# Nanobody design against a Halobellus twin-arginine translocation signal domain-containing protein

The target is a twin-arginine translocation signal domain-containing protein from Halobellus.

Target sequence: MSRNHTPTRSELTRRRLLGAAAAGVSVGVAGCGAALDDAETTATVELSGIPNGLQRYRCTLSQDGEEPITAVDPVLVDGNEFQVVNGGVDSASVVVRAADLSGSVGAAEEPQVVFTVTFGGAVAPADVDLSVGVADDDGGASIPRDRWSVDVSEG

Starting nanobody, numbered sequentially along the chain: QVQLVESGGRLVQTGGSLRLSCAASGDTFGIFFMGWFRQAPGKEREFVAAIDLDFGWLYYADSVAGRFTISRDNAKNTVALQMNSLKPEDTAIYYCAALARTPSGKREKYWGQGTQVTVSS

In silico complex, binder last:
């Protein structure tokens, strides 16, 4: 086994991505010790609290760059009641909306993760923007923008 | 104080179509969402489709997107579910649901009694 055959770092996991060109490799488990996978970046969208619950939201998460999104994952509202309405996977931005139709989201004073967006490469926190359109609590009152935050970290 | 009545469930063949209807009555003033859930034997009740009555947004479960269409009758608090390209996996009791705001800033969820849809192979 040669050194150039085992590109110790940048290759394996992406190599899997590059392997997509060669063999349809997926970003995966496969014992690759997922430590070095092109430094994927996860933007975690949070609410500081939902003392009156969360009824619905529509958000845009965007970046200044062109790193493709590889995943968009609902957390607070059930996945079936969550929709990507523009952009998303393979795009640089996403518009999402969700509604708690199942009644699964209760009131909470502690911080809540609302949804996450994963980019396929490095994205600096300062380059990520969250725009909150509609955001209502269970009583129909607007949830203030200052309760929303985005934490950007390498995953 | 909201009553929901579903209609239209019946037996249909695979590939067929069916239209369900749900009419809301009573204190409908505060209703802001209406939609459909379903429950197959041995499974948990699952979301199918809904319409946001304030913004007109439509929501569909992945399993029905492209095959089912939810719509609202402008004249009444009535929603319909047009189901096309039906599959045996769509066999379930379909429940109408509505969410309404209360004066106290809470929400109430209302369920219909359900209508049976059976898709035969």
């Amino acid at each position: 086994m040669s050194r150039n055959h085992t590109p110790t770092r940048s290759e394996l996991t992406r190599r899997r991505l590059l392997g997509a060109a060669a063999a349809g490799v997926s970003v995966g488990v496969a014992g690759c010790g997922a430590a070095l996978d092109d430094a994927e970046t996860t933007a975690t969208v949070e609410l500081s609290g939902i003392p009156n619950g969360l009824q619905r939201y529509r958000c845009t998460l965007s970046q200044d760059g062109e790193e493709p999104i590889t995943a968009v994952d609902p957390v607070l509202v059930d996945g079936n009641e969550f929709q990507v309405v523009n952009g998303g996977v393979d795009s640089a931005s996403v518009v999402v909306r969700a509604a708690d139709l199942s009644g699964s989201v209760g009131a909470a004073e502690e911080p809540q993760v609302v949804f996450t967006v994963t980019f396929g490469g490095a994205v600096a926190p300062a380059d990520v923007d969250l725009s909150v359109g509609v955001a209502d609590d269970d009583g129909g009152a607007s949830i203030p923008r200052d309760r929303w935050s985005v934490d950007v970290s390498e995953g | 104080q909201v009553q929901l009545v579903e209609s239209g469930g019946r037996l249909v063949q695979t590939g067929g179509s069916l239209r369900l209807s749900c009419a809301a009555s009573g204190d409908t003033f505060g209703i802001f969402f209406m939609g459909w859930f379903r429950q197959a034997p041995g499974k948990e009740r699952e979301f199918v489709a809904a319409i946001d009555l304030d913004f007109g947004w439509l929501y569909y479960a992945d399993s029905v997107a492209g095959r089912f269409t939810i719509s609202r009758d402008n004249a009444k608090n009535t929603v319909a579910l047009q189901m096309n390209s039906l599959k045996p996996e769509d066999t379930a009791i379909y429940y109408c649901a509505a969410l309404a705001r209360t004066p106290s800033g809470k929400r109430e969820k209302y369920w219909g009694q359900g209508t049976q849809v059976t898709v035969s192979s």

All structures and binding outcomes here are computer predictions, not measurements.

## 1. F32Q, F55D, R101E, K109S

This mutant was strongly disfavored by the calculation. In CDR2, F55 had rested against target R56 and V134, whereas D55 made no lasting contact. CDR1's Q32 only grazed target Q55, and CDR3's S109 lost the lysine's hydrogen bonds to the backbone of target L101 and S102. E101 removed a positive charge near target R56, but any benefit was apparently outweighed.

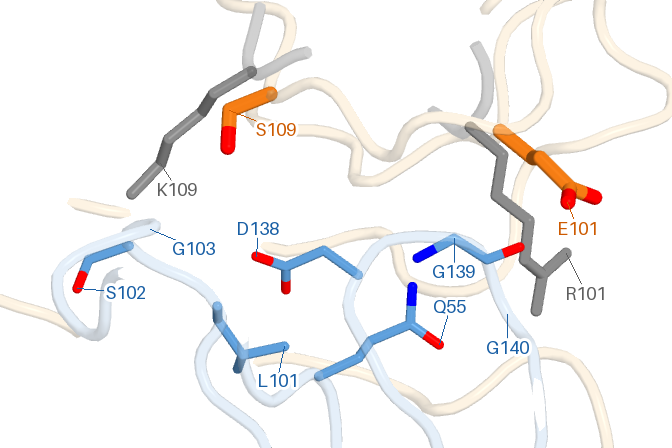
K109S and R101E near target Q55, L101, S102 and G139, with old side chains gray, new ones orange and target residues blue. Only one of the repeated predictions is pictured each time, with dashes for its possible hydrogen bonds; the text follows the consensus of the predictions, so the two can differ.

## 2. F32Y, L58F, L99I

Predicted binding was essentially unchanged, and the starting design remained the baseline. Y32 added a hydrogen bond to target Q55, while I99 preserved the contact with target L101. Position 58 still bonded to target Q83 and R97 through its backbone, which may explain why a different side chain was tolerated.

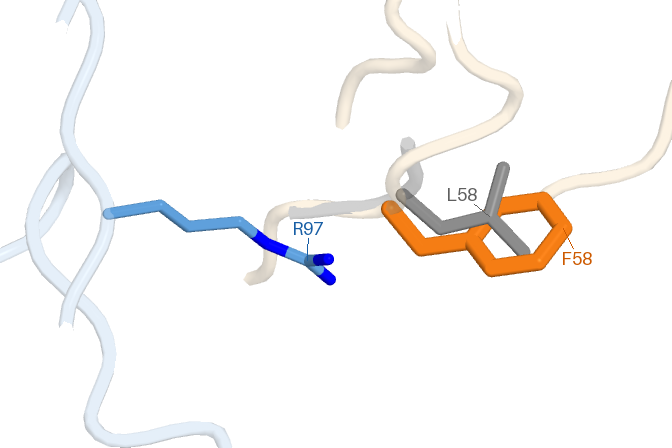
L58F beside target R97.

## 3. F33W, Y59R, G105I

Predicted binding was sharply reduced. In CDR2, Y59 had lain across target Q83, R97, A98 and A99. R59 instead bonded to the backbone of target G79, N80 and F82, and neighboring L58 lost its backbone bonds. W33 gave up target R56, while I105 replaced a backbone bond to target G139 with packing. Losing the flat tyrosine ring was one plausible cause.

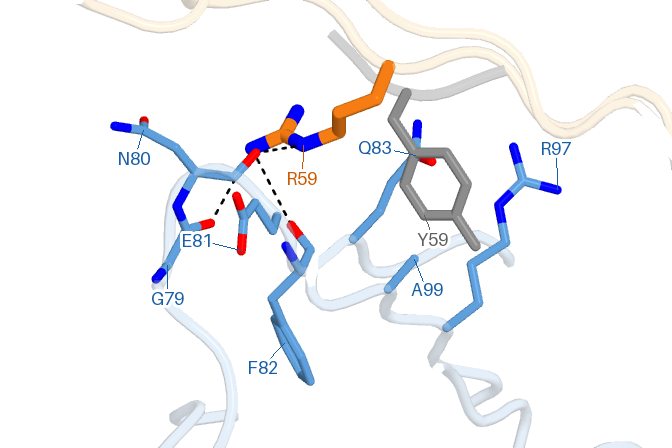
Y59R among target G79 to Q83, R97 and A99.

## 4. F32P, F55Y, R107S

This mutant was predicted to bind more tightly and became the baseline. Y55 kept the ring's contacts with target R56 and V134 and added a hydrogen bond to target D136, while P32 still met target Q55. In CDR3, S107 traded the arginine's salt bridges with target D100 and D138 for a hydrogen bond to the D138 backbone. Binder W57 also gained contact with target R56 and Y57. No single edit could be credited.

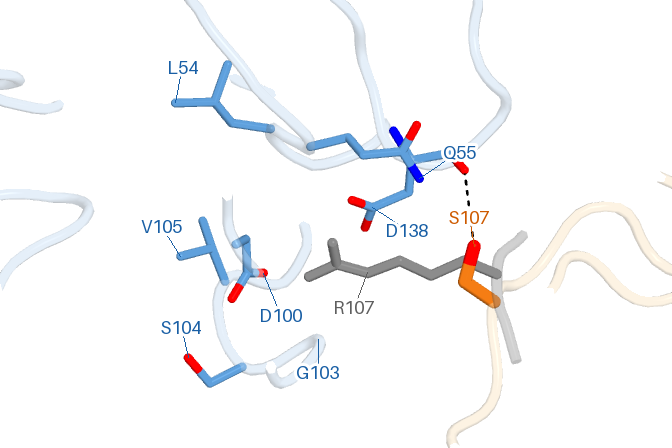
R107S near target Q55, D100 and D138.

## 5. A50G, D52G, Y59W

The calculation heavily disfavored these CDR2 edits. G52 lost the aspartate's salt bridge to target R56, and G50 retained little contact with target L101. W59 covered the tyrosine's surface and bonded to the backbone of target E81, so the glycines, which remove side chains and add flexibility, seemed the likelier culprits.

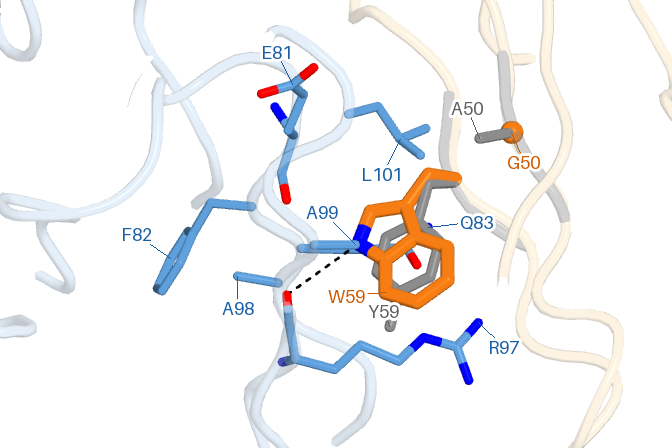
Y59W and A50G near target E81, Q83, R97 and L101, with the old binder laid onto the new pose.

## 6. S107Y

This single edit was predicted to be harmful. Tyrosine lay against target D138, G139 and G140 but lost the serine's hydrogen bond to the D138 backbone. Bonds from binder Y55 to target D136 and binder R101 to target Q55 also disappeared. The ring probably fitted this loop less well than a small hydroxyl side chain.

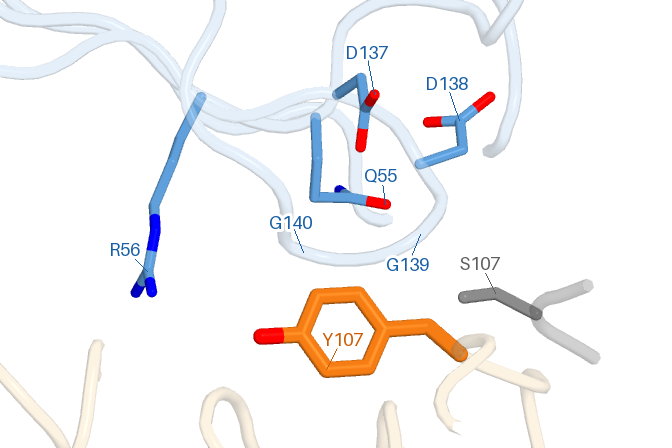
S107Y beside target D137 to G140.

## 7. P32A, D54N, L58Y, R101F

The mutant was predicted to bind more weakly. N54 still touched target R56 but, being neutral, could not keep the salt bridge. F101 removed a like charge near that arginine, yet sacrificed a hydrogen bond to target Q55, which A32 now only brushed. Y58 kept its backbone bond to target R97 but lost the one to Q83.

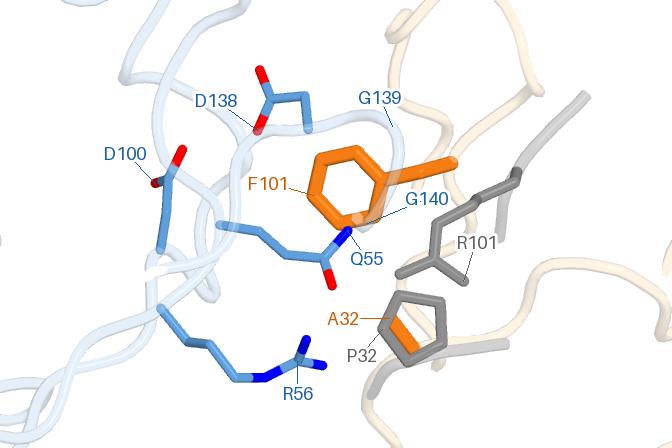
R101F and P32A near target Q55, R56 and D138.

## 8. F29S, L58T, G105P

Together these edits were predicted to be harmless, and the baseline stayed as it was. Position 29 made no persistent contact either way, and position 105 only skimmed the target. T58 kept the backbone bond to target Q83 while losing that to R97, again suggesting latitude at this position.

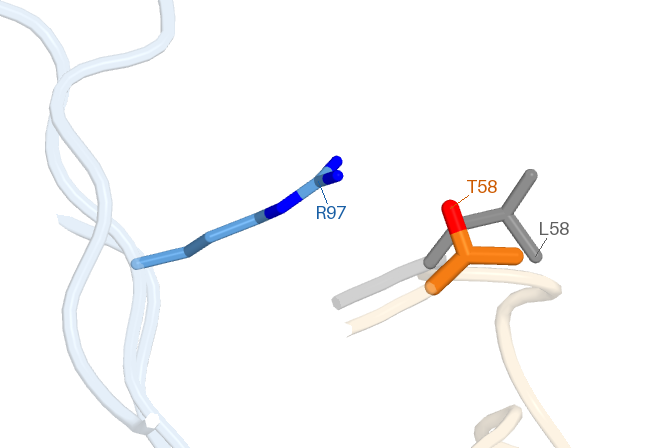
L58T beside target R97.

## 9. K109L

Predicted binding was improved, and this CDR3 edit joined the baseline. Both lysine and leucine sat against target S102, and no new contact explained the gain. Leucine may suit the surface next to target L101 because it offers a nonpolar side chain with no charge to bury.

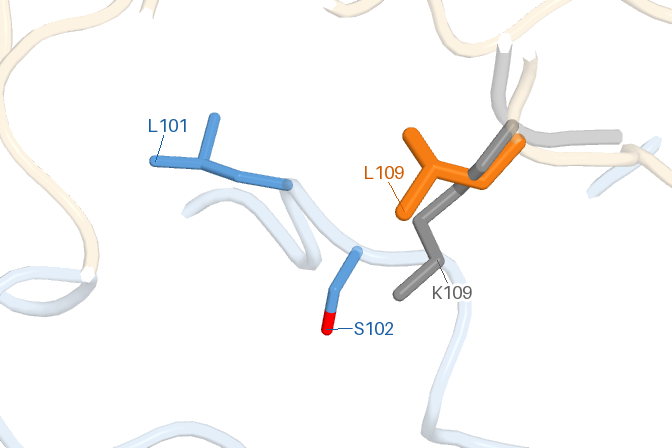
K109L beside target L101 and S102.

## 10. P32L, F33Y, Y55W

This combination was predicted to be very harmful. W55 still covered target R56 and V134 but lost the bond to D136. Y33 bonded to the backbone of target Q55 while leaving R56 and D100, and L32 kept the Q55 contact. Binder R101 and S107 lost their bonds to target Q55 and D138, respectively. The larger side chains may have shifted the fit.

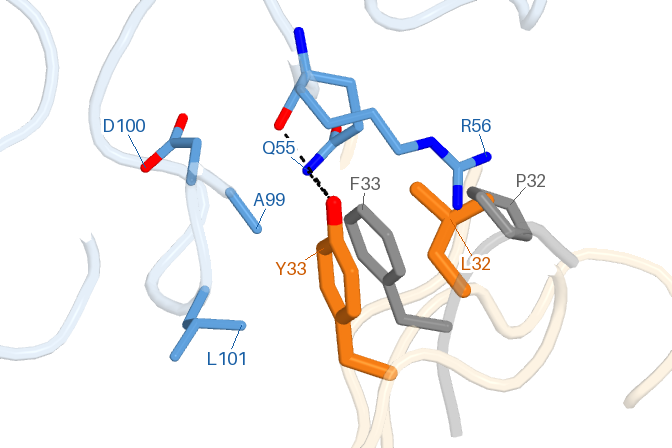
F33Y and P32L near target Q55, R56, A99 and L101.

## 11. Y55S

Predicted binding was greatly reduced by this edit alone. Serine scarcely reached target R56 and lost V134 and D136 altogether, while binder F33 also left R56. An aromatic ring can lie against both arginine and valine, and the small serine apparently could not substitute for it.

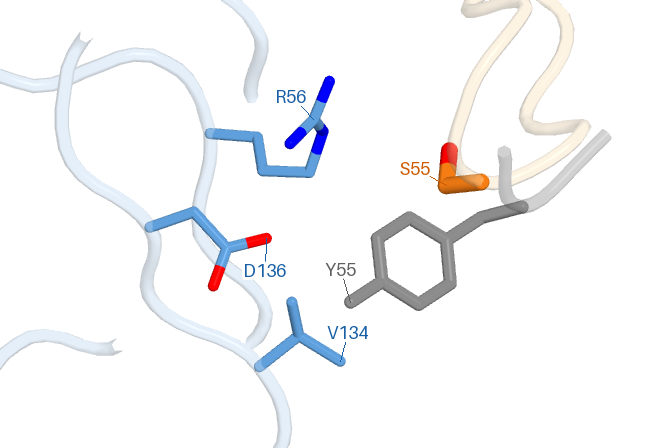
Y55S near target R56, V134 and D136.

## 12. F33L, L58T, S104D, K106T

The calculation favored this mutant, which became the baseline. L33 kept target A99 and L101 but released Q55, R56 and D100. T58 lost its backbone bond to target Q83, T106 was peripheral, and D104 made no regular contact. In the framework, F37 gained target L101 and S102, while F47 exchanged L101 for E81. This repacking may have helped, though no edit was isolated. Binder Y55 lost its bond to target D136, so that bond appeared dispensable.

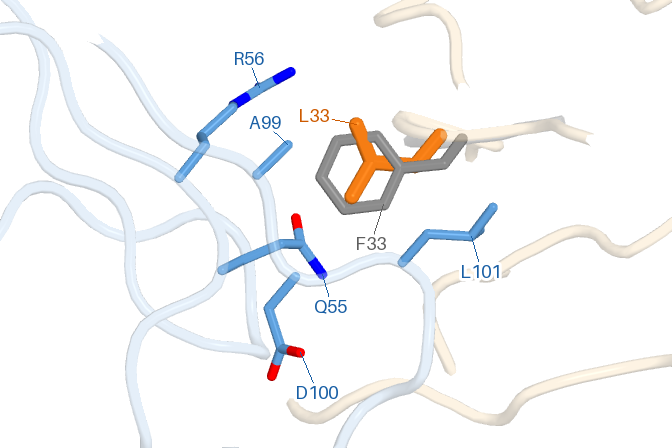
F33L near target Q55, R56, A99 and L101.

## 13. Y59G, L99D, T106P, S107T

The mutant was predicted to bind far more weakly. G59 abandoned nearly all of the tyrosine's surface across target E81 to Q83 and R97 to A99, probably the main loss. D99 bonded to target Q55 but brought a negative charge near target D138. P106 and T107 both contacted D138, though T107 lost the serine's bond to Q55.

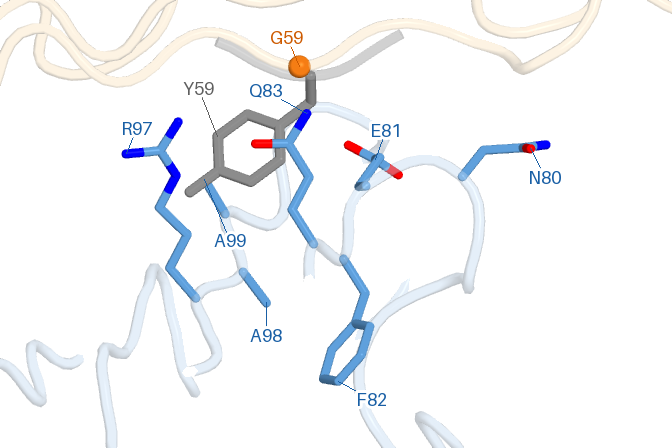
Y59G near target N80 to Q83 and R97 to A99.

## 14. D52E, Y59D, G105L, L109W

These edits were strongly disfavored by the calculation, which gave no reliable pose, so the new contacts were unknown. In the baseline, D52 paired with target R56, Y59 covered a broad patch including target E81, G105 bonded to target N52, and L109 met target L101 and S102. Replacing a ring with an acid near E81 may have contributed.

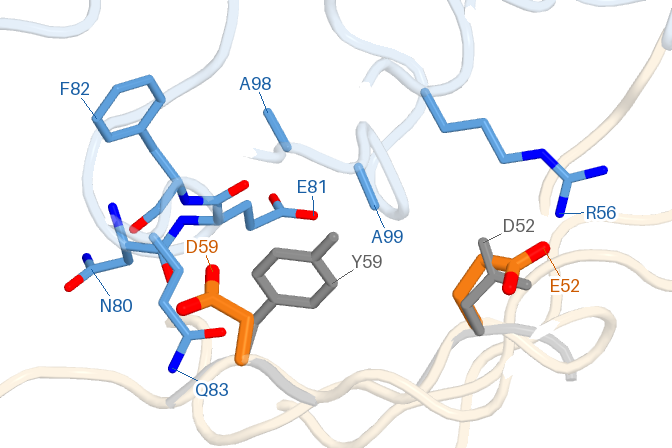
Y59D and D52E near target R56 and N80 to Q83, with the mutant laid onto the baseline's pose.

## 15. G35F, D54E, T58K, T106I

Predicted binding fell steeply. E54 preserved the salt bridge to target R56 but came close to the like-charged target D136. CDR1's F35 pressed against target L101, while binder F37 lost L101 and S102, suggesting competition for space. K58 and I106 remained marginal contacts.

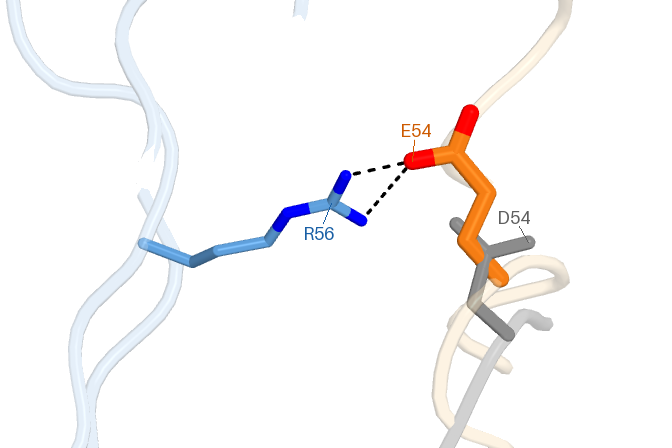
D54E beside target R56.

## 16. Y59L, A97G, T106F

This mutant was disfavored by the calculation. L59 retained target E81, F82 and Q83 but lost R97, A98 and A99, suggesting that leucine was too short to span the patch. F106 gained contact with target N52, and binder position 97 stayed at the fringe of target L101.

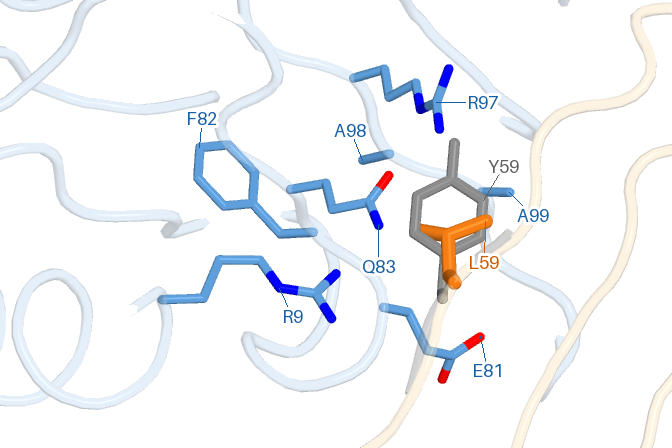
Y59L near target E81 to Q83 and R97 to A99.

## 17. F29S, G30R, T106G

Predicted binding was about the same, so the baseline was kept. CDR1 positions 29 and 30 had no sustained target contact before or after, and G106, like the threonine, only skimmed target D138 and G139. These positions seemed to contribute little.

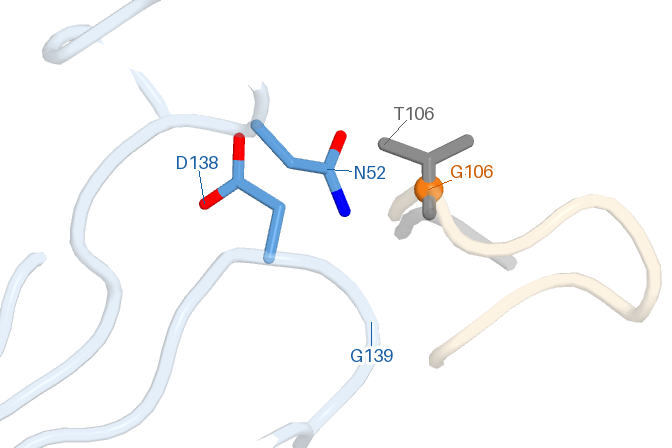
T106G near target N52, D138 and G139.

## 18. D54S, A98Y, S107K

The edits were predicted to be severely harmful. S54 lost the salt bridge to target R56, and Y98 lost the alanine's slight contact with target L101. K107 gave up the serine's hydrogen bonds but formed salt bridges with target D100 and D138, as the starting arginine had. These new charge pairs apparently did not make up for the losses.

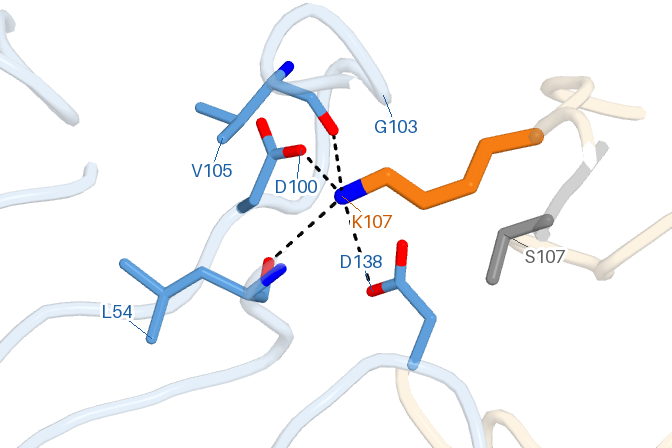
S107K near target L54, D100, V105 and D138, with the old binder laid onto the new pose.

## The final design and what the predictions favor

Mutant 12 was the best overall, carrying F32P, F33L, F55Y, L58T, S104D, K106T, R107S and K109L. It had a confidently modelled interface and was predicted to bind far more tightly than the starting design.

Final sequence: QVQLVESGGRLVQTGGSLRLSCAASGDTFGIPLMGWFRQAPGKEREFVAAIDLDYGWTYYADSVAGRFTISRDNAKNTVALQMNSLKPEDTAIYYCAALARTPDGTSELYWGQGTQVTVSS

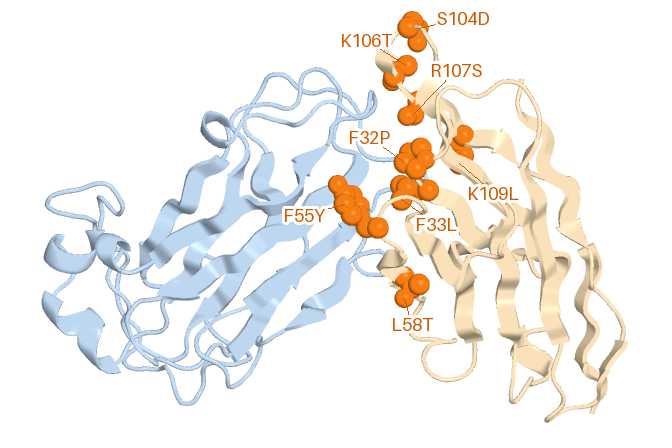
The final complex, with the target pale blue, the binder pale orange and side chains differing from the start as orange spheres.

The predictions favor keeping CDR2's acids and aromatic rings. Binder D52 and D54 paired with target R56, Y55 covered R56 and V134, and W57 lay against target R58, R97 and V134. Binder Y59 spanned target E81 to Q83 and R97 to A99. Every mutant altering D52, D54 or Y59 fared worse, although always with other edits present. The need for a large side chain at 55 was tested directly.

Around target L101 and S102, the predictions favor nonpolar side chains: binder L33, F37, A50 and especially leucine over lysine at 109. At 107, they favor a small serine that bonds to target Q55 and the D138 backbone. Binder positions 29, 30, 58 and 106 appeared more tolerant. The changes to avoid are shrinking Y55 or Y59, removing the acids facing target R56, placing a bulky ring at 107 and, more tentatively, crowding target L101 or adding acids near target D136 and D138.